Side-chain changes in a minibinder against a phage antirepressor domain protein

The target was a phage antirepressor N-terminal domain-containing protein from Gammaproteobacteria.

Target sequence: MMTVPFHGDSLYVVNHNGEPYVPMKPIVEGVGLDWKTQYRKLKQRLNSCMVEMTIQLPGDTQRRPVICLALRKLAGWLQTISPNKVKLKIRDKVIQYQEEC

Starting binder sequence: ELKLTSKEIREIVNDPENFVVILKDEERKAAYFIWKVKGTDYYVVLIFYYETGELEWEVVSEKKLKRMIRKYKIILKQQ

Predicted starting complex, target first:
Amino acid sequence: MMTVPFHGDSLYVVNHNGEPYVPMKPIVEGVGLDWKTQYRKLKQRLNSCMVEMTIQLPGDTQRRPVICLALRKLAGWLQTISPNKVKLKIRDKVIQYQEEC
Amino acid sequence: ELKLTSKEIREIVNDPENFVVILKDEERKAAYFIWKVKGTDYYVVLIFYYETGELEWEVVSEKKLKRMIRKYKIILKQQ
């Protein structure tokens, strides 16, 4: 069970220059991945969309530098990761749904 | 009927205004990253299986989303 509460709440989005950012280490570790490996990939591929912010994460007693990624890039990060060398591909899908009465 | 191409899904998940929540399903070893489809009661879910690295997607109704939020651990939510 990986939760990082802040004031009893879950991890949240942080604003930087009017744009939402997310702290990446808690997300990476929260979904079961190695931070050192993912940080290297983030720097290699998404460095221009990252900012270091001094914030207090849930569970910490003081503020510290935290690497944050623009929220608009979060899904892109997911598509680039391959912790077990499995190929990741999103295909076109046609979705039909029925409205409930 | 709702038809979503990969381009439309990418546009939905790259718009931060659509973002909803990240959930963790420890039984299936999966994380669910969820965005709203604007103008509908449906949500795009990116399913990341963290032990295999596989990535899938699906669309779920608001009713199913509410059940998922009650069942699974919240990793991150938008305020």

All structures and binding outcomes here were computed, with no laboratory measurement behind them.

1. The first candidate carried I9V and V13T in the binder's first helix. Ile9 had no consistent partner, while Val13 rested against target Ala75. The modelled interaction got stronger, and this became the baseline. The binder shifted, with Val9 meeting target Ile95 and Thr13 hydrogen bonding to target Tyr97, which binder Asn14 now also touched. Threonine offers a hydroxyl at about valine's size, so the new bond plausibly helped, though neither change was tested alone.

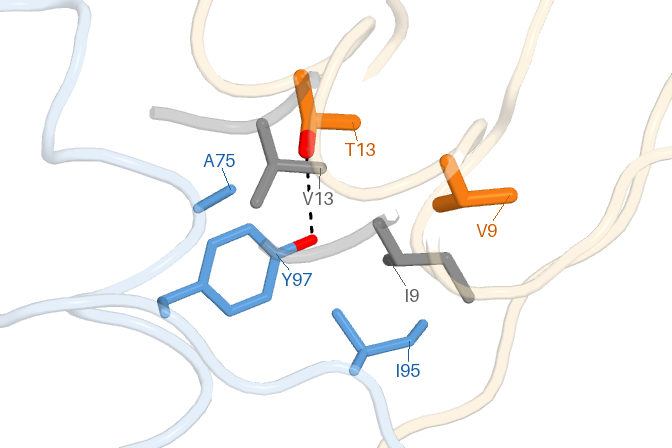
I9V and V13T, with old side chains in gray, new ones in orange, and target Ala75, Ile95 and Tyr97 in blue. These views use one predicted model apiece and draw its polar contacts as dashes; some don't hold up in repeat predictions, and the text doesn't count them.

2. I75Y and K77M altered the fifth strand. Ile75 had touched target Val31, and Lys77 had lain against target Phe6 and His7 while pairing its backbone with target Leu11. The candidate ranked far worse and was dropped. In a shifted pose, Tyr75 reached target Pro5 and Met77 held no lasting contact. Losing the backbone pairing probably loosened this edge of the interface.

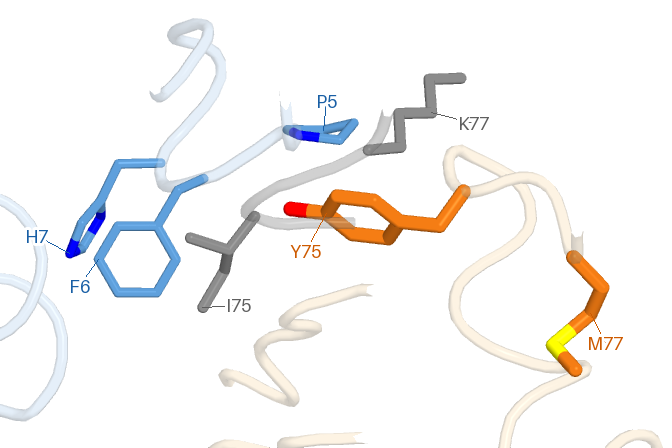
I75Y and K77M near target Pro5, Phe6 and His7, with the old binder superimposed on the new pose.

3. Next came T52K and G53I, where a loop entered the fourth strand. Thr52 had no regular target contact, but the Gly53 backbone hydrogen bonded to target Ser82. This pair ranked far worse than the baseline. The binder could not be placed reliably, leaving no new contacts to interpret. A branched isoleucine may have restricted a backbone shape that glycine allowed.

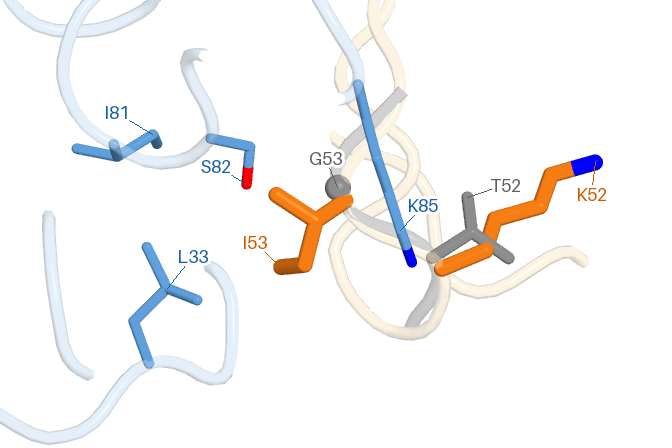
T52K and G53I overlaid on the earlier pose, beside target Leu33, Ile81, Ser82 and Lys85.

4. R10K in the first helix was combined with K77V. Arg10 had lain along target Ile95, Gln96 and Tyr97, and Lys77 had its contacts with target Phe6, His7 and Leu11. The candidate ranked better, and both changes were carried forward. Lys10 kept arginine's neighbours and added a hydrogen bond to the target Gln96 backbone. Val77 touched target Val4 and Tyr12, and its backbone paired with target Val13 as well as Leu11. Valine's preference for strands may have supported that longer pairing.

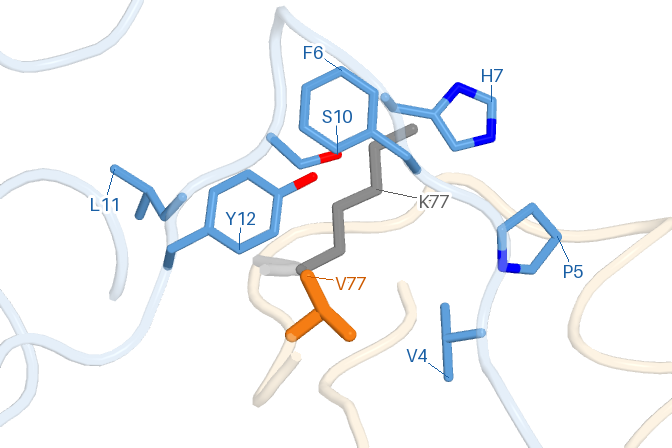
K77V among target Val4, Phe6, His7, Leu11 and Tyr12.

5. I22L and L55V reshaped aliphatic residues in the first and fourth strands. Ile22 had contacted target Ile27, and Leu55 target Leu78, Gln79 and Val86. The modelled interaction became much weaker, so the baseline stood. Leu22 only grazed target Leu11 and Ile27. Val55 kept target Val86 and gained a backbone bond to target Lys87, but no longer reached the helix bearing Leu78. Poorer packing at either site could explain the loss.

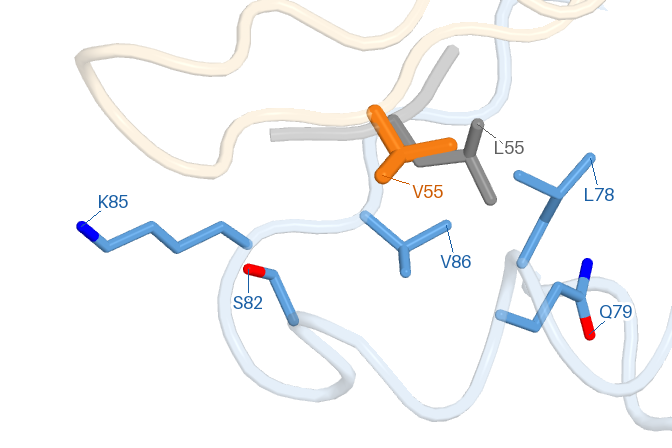
L55V with target Leu78, Gln79 and Val86.

6. This candidate paired N14Y in the first helix with E54R in the fourth strand. Asn14 had touched target Tyr97, and Glu54 had just brushed target Ser82. The ranking hardly moved, and neither change was kept. Tyr14 hydrogen bonded to target Arg72, while Arg54 met target Asn84 but sat near the like charge of target Lys87. The salt bridge from binder Glu56 to target Lys89 also disappeared, so gains and losses may have cancelled.

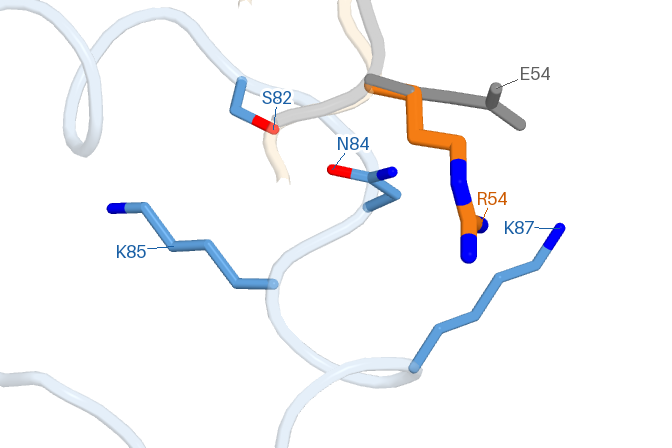
E54R beside target Ser82, Asn84, Lys85 and Lys87.

7. Y50F removed a hydroxyl from a loop residue touching target Val31, and I75S shortened a strand residue whose backbone paired with target Leu11. Together they ranked far worse. The pose moved, and although Phe50 still met target Val31, Ser75 lost the pairing and binder Leu76 let go of target Leu11. That suggested trouble in the fifth strand, without clearing Y50F.

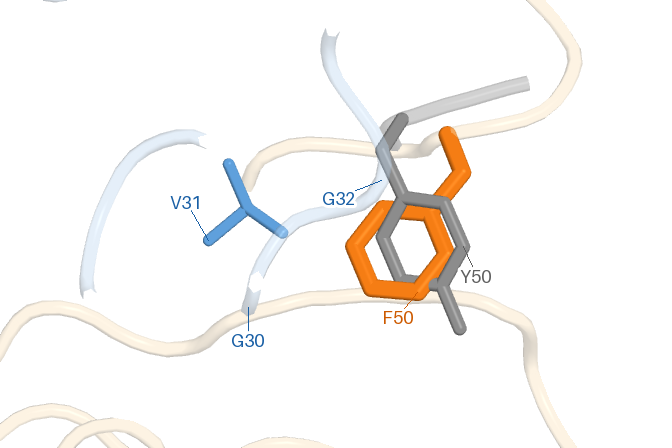
Y50F next to target Gly30, Val31 and Gly32.

8. F19Q and F48Y made a loop and the third strand more polar. Phe19 had sat against target Val13, Leu71 and Leu74, and Phe48 against target Leu33, Leu78 and Ile81. The ranking was far worse, and no dependable binding arrangement emerged. Both patches were hydrophobic, so burying an amide or a hydroxyl without a partner may have been costly.

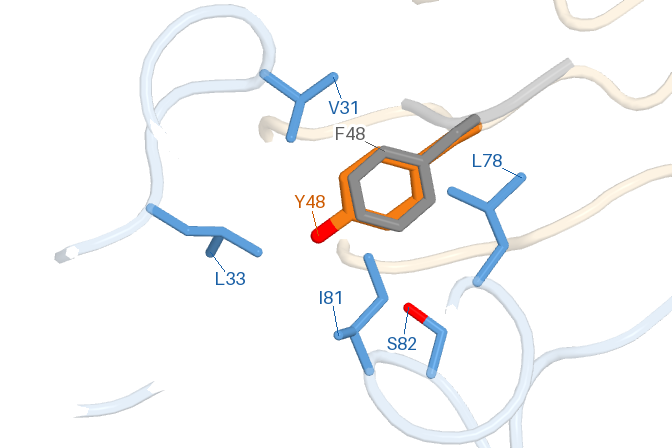
F48Y with target Leu33, Leu78 and Ile81.

9. N14D was tried with K24Y in the first strand. Asn14 had contacted target Tyr97, and Lys24 had hydrogen bonded to the target Gly30 backbone. A much weaker modelled interaction followed. Asp14 formed a salt bridge with target Arg72, but Tyr24 found no stable partner, and the repositioned binder lost contacts with target Ile27, Val31 and Leu33. The new charge pair apparently could not repay that hydrophobic packing.

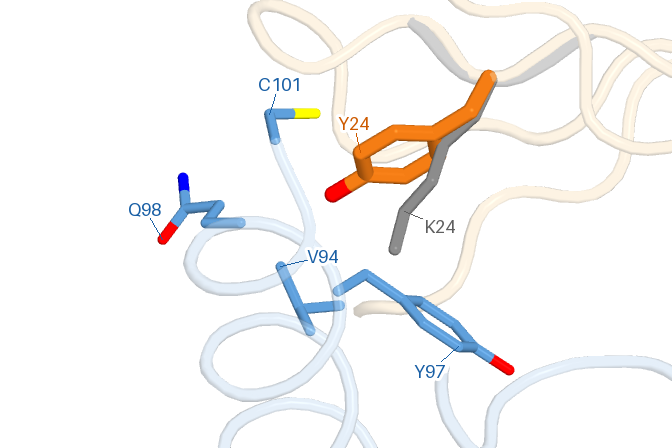
K24Y with target Val94, Tyr97, Gln98 and Cys101, the old binder superimposed on the new pose.

10. E54D and L55M were neighbours in the fourth strand, where Glu54 had skimmed target Ser82 and Leu55 had met target Leu78, Gln79 and Val86. The candidate ranked worse. Asp54 made no persistent contact, while Met55 kept target Leu78 and exchanged its other partners for target Leu88. Flexible methionine may have fitted less snugly, although the shorter acid could also have contributed.

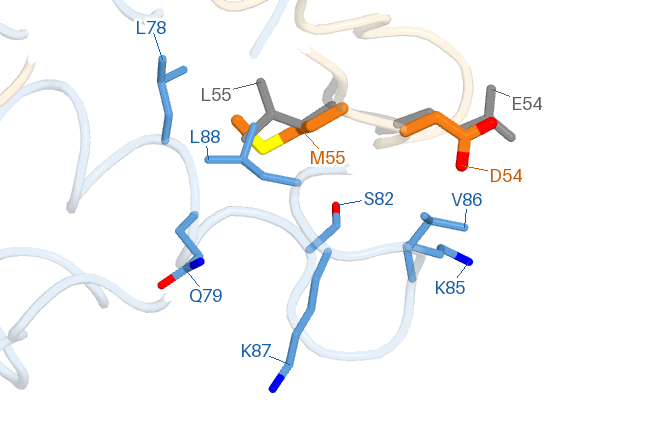
E54D and L55M near target Leu78, Gln79, Ser82, Val86 and Leu88.

11. F33M in the second strand accompanied L55Q. Phe33 had covered target Leu74 and Leu78, and Leu55 had shared the latter while reaching target Gln79 and Val86. The modelled interaction weakened. Met33 retained its partners and added target Trp77, and Gln55 hydrogen bonded to the target Leu78 backbone. These additions perhaps failed to offset losing an aromatic ring and putting a polar group on a greasy surface.

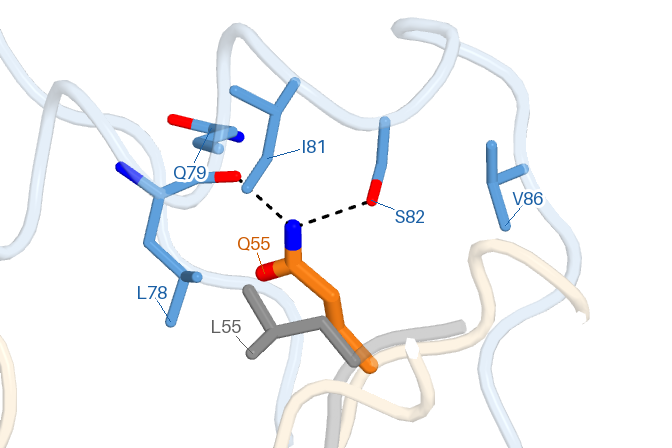
L55Q beside target Leu78, Gln79 and Val86.

12. L55I and L76V introduced branching close to the backbone. Leu55 had touched target Leu78, Gln79 and Val86, and Leu76 in the fifth strand had reached target Leu11, Val22 and Ile27. This candidate ranked far worse. Ile55 contacted target Leu78 and Leu88, Val76 fell short of target Val22, and binder Val77 lost its backbone bond to target Val13. Leucine's reach and shape probably mattered at one or both positions.

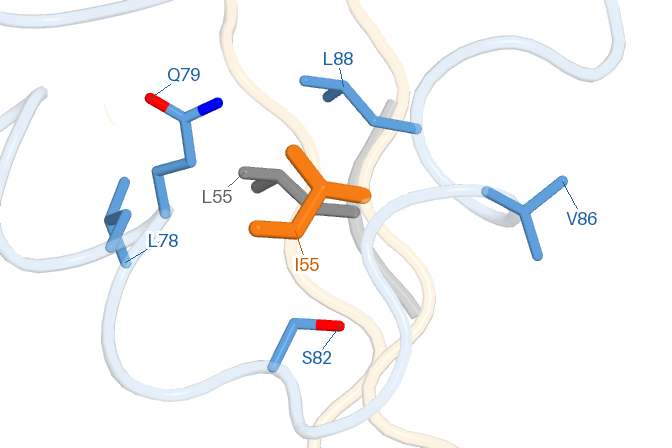
L55I with target Leu78, Gln79, Val86 and Leu88.

13. T13F and I75Y placed aromatic rings in the first helix and fifth strand. Thr13 had hydrogen bonded to target Tyr97, and the Ile75 backbone to target Leu11. The result ranked far below the baseline, with the binder's placement uncertain. Phenylalanine could not supply threonine's hydroxyl, and either ring may have been too bulky.

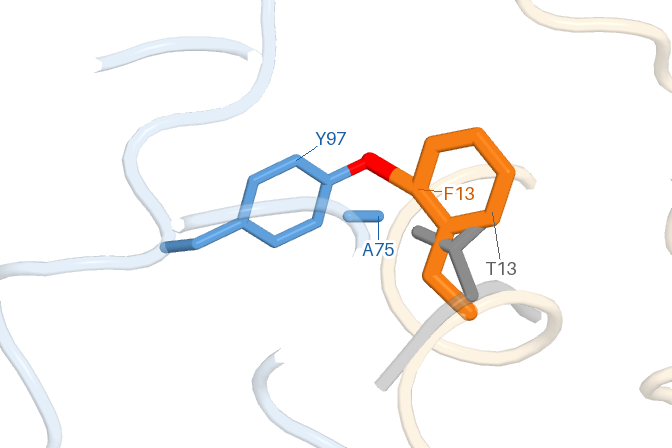
T13F near target Ala75 and Tyr97.

14. E54D returned, now with I74R in the fifth strand. Glu54 had lightly touched target Ser82, and Ile74 had leaned on target His7. The modelled interaction got weaker. Arg74 made a salt bridge with target Asp9 and Asp54 remained peripheral, but the binder shifted, separating its Val21 from target Val4 and its Tyr43 from target Met2. Those losses, along with the broken bridge to target Lys89, may have outweighed the new one.

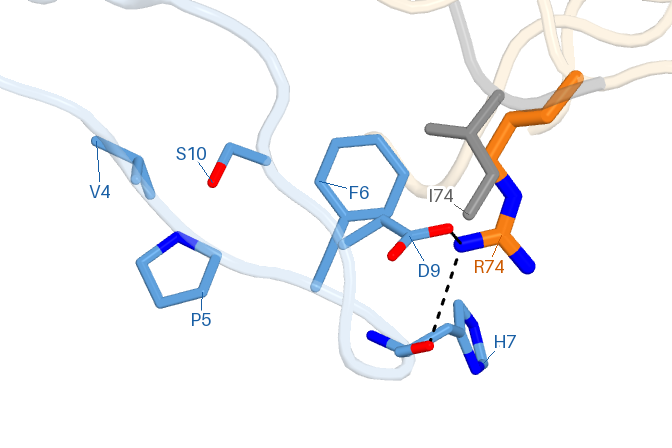
I74R alongside target His7 and Asp9.

15. F48L and Y50I swapped aromatics for aliphatics in the third strand and the following loop. Phe48 had contacted target Leu33, Leu78 and Ile81, and Tyr50 only target Val31. The pair ranked better and became the baseline. Leu48 held target Leu78 and Ile81, while Ile50 spread across target Val31, Gly32 and Leu33. The smaller side chains may have fitted this surface more closely, enough to outweigh lost polar bonds to target Gly30, Ser82 and Lys89.

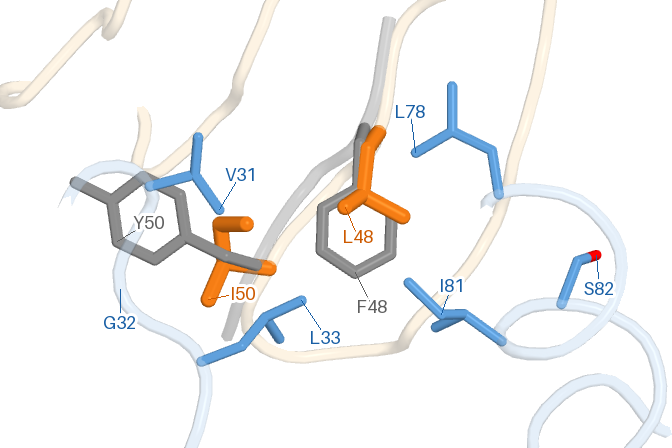
F48L and Y50I with target Val31, Gly32, Leu33, Leu78 and Ile81.

16. F33I and L55Y came next. In this baseline Phe33 lay against target Leu74, Trp77 and Leu78, and Leu55 against target Leu78. The candidate ranked worse. Ile33 retained only target Leu78, while Tyr55 touched target Leu78 and Gln79. Reduced coverage at position 33 was a plausible cause, though tyrosine's bulk could not be excluded.

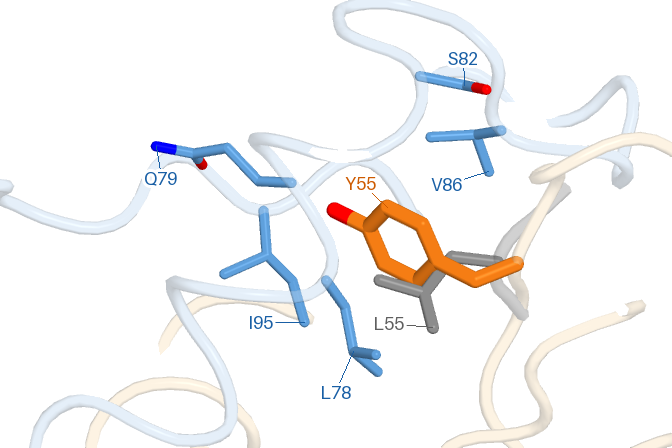
L55Y near target Leu78, Gln79 and Val86.

17. L65V and I69A trimmed the second helix, where Leu65 had touched target Met2 and Ile69 target Val4. The modelled interaction was essentially unchanged, and the baseline stayed. Val65 still reached target Met2, whereas Ala69 made only glancing contact with target Val4 and Pro5. Side-chain size seemed to matter little here.

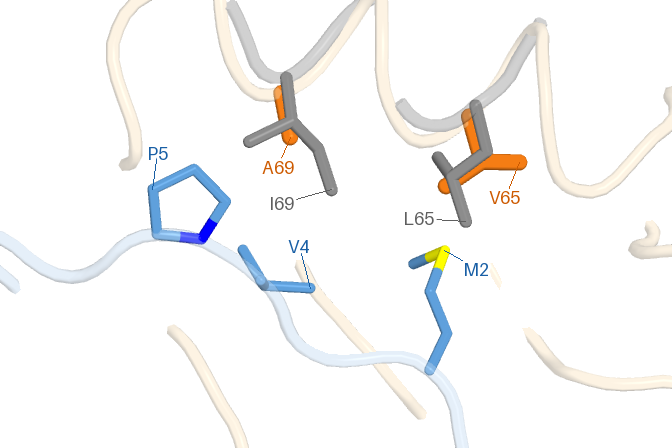
L65V and I69A beside target Met2, Val4 and Pro5.

18. I69V was paired with Q78R in the fifth strand. Ile69 had contacted target Val4, and Gln78 target Val13. This candidate ranked about level with the baseline and was not adopted. Each new residue kept the same partner, which probably explained the tolerance.

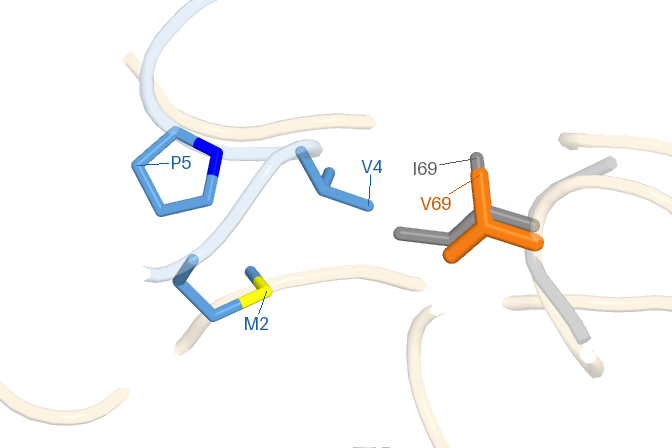
I69V with target Met2, Val4 and Pro5.

19. K10R restored the starting arginine alongside G53E. Lys10 had lain along target Ile95, Gln96 and Tyr97, bonding to the Gln96 backbone, while Gly53 had scarcely reached target Ile81 and Ser82. The ranking held about steady, as did the baseline. Arg10 had no sustained contact, but Glu53 met target Ile81 and made a backbone hydrogen bond to target Ser82. A gain at one site may have balanced a loss at the other.

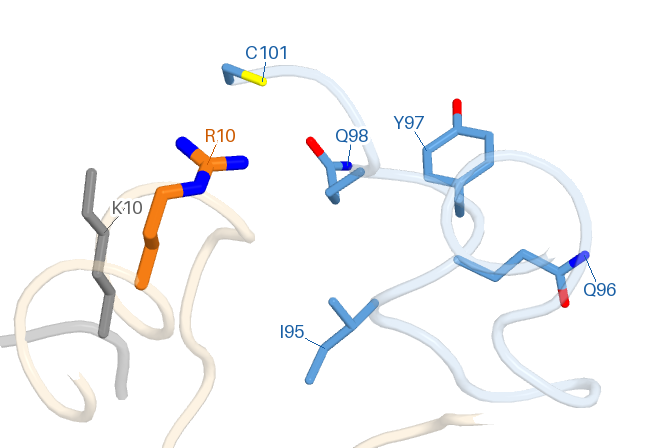
K10R near target Ile95, Gln96 and Tyr97.

The best design overall was candidate 15, which carried I9V, R10K, V13T, F48L, Y50I and K77V. It ranked far better than the start, and its interface was predicted with confidence.

Final binder sequence: ELKLTSKEVKEITNDPENFVVILKDEERKAAYFIWKVKGTDYYVVLILYIETGELEWEVVSEKKLKRMIRKYKIILVQQ

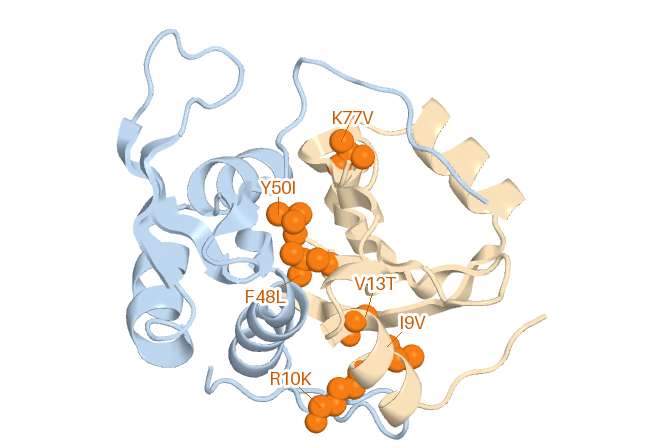
The whole final complex, with the target pale blue, the binder pale orange, and side chains that differ from the start as orange spheres.

The predictions favored a closely fitted hydrophobic face over target Leu71, Leu74, Ala75, Leu78 and Ile81. The binder supplied it with aromatic Phe19, Phe33 and Trp35 and leucines at 46, 48 and 55, while its Ile22 and Ile50 covered target Ile27 and the stretch from Val31 to Leu33. Every candidate that replaced binder Leu55 ranked lower, although each also carried another change.

They also favored a fifth strand paired with the target backbone at Leu11, using branched Ile75 and Val77 around a Leu76 long enough to reach target Val22. In the binder's first helix, small Val9, hydrogen-bonding Thr13 and long Lys10 suited the target loop from Ile95 to Tyr97, with weaker evidence for lysine over arginine. Binder positions 65, 69 and 78 tolerated the substitutions tried.

Because changes came in pairs, the warnings remained inferences. The predictions went against candidates with more polar residues at binder positions 19 and 48, tyrosine or serine at 75, a shorter residue at 76, or rings at 13 and 24. They also disfavored new salt bridges that came at the expense of existing hydrophobic contacts.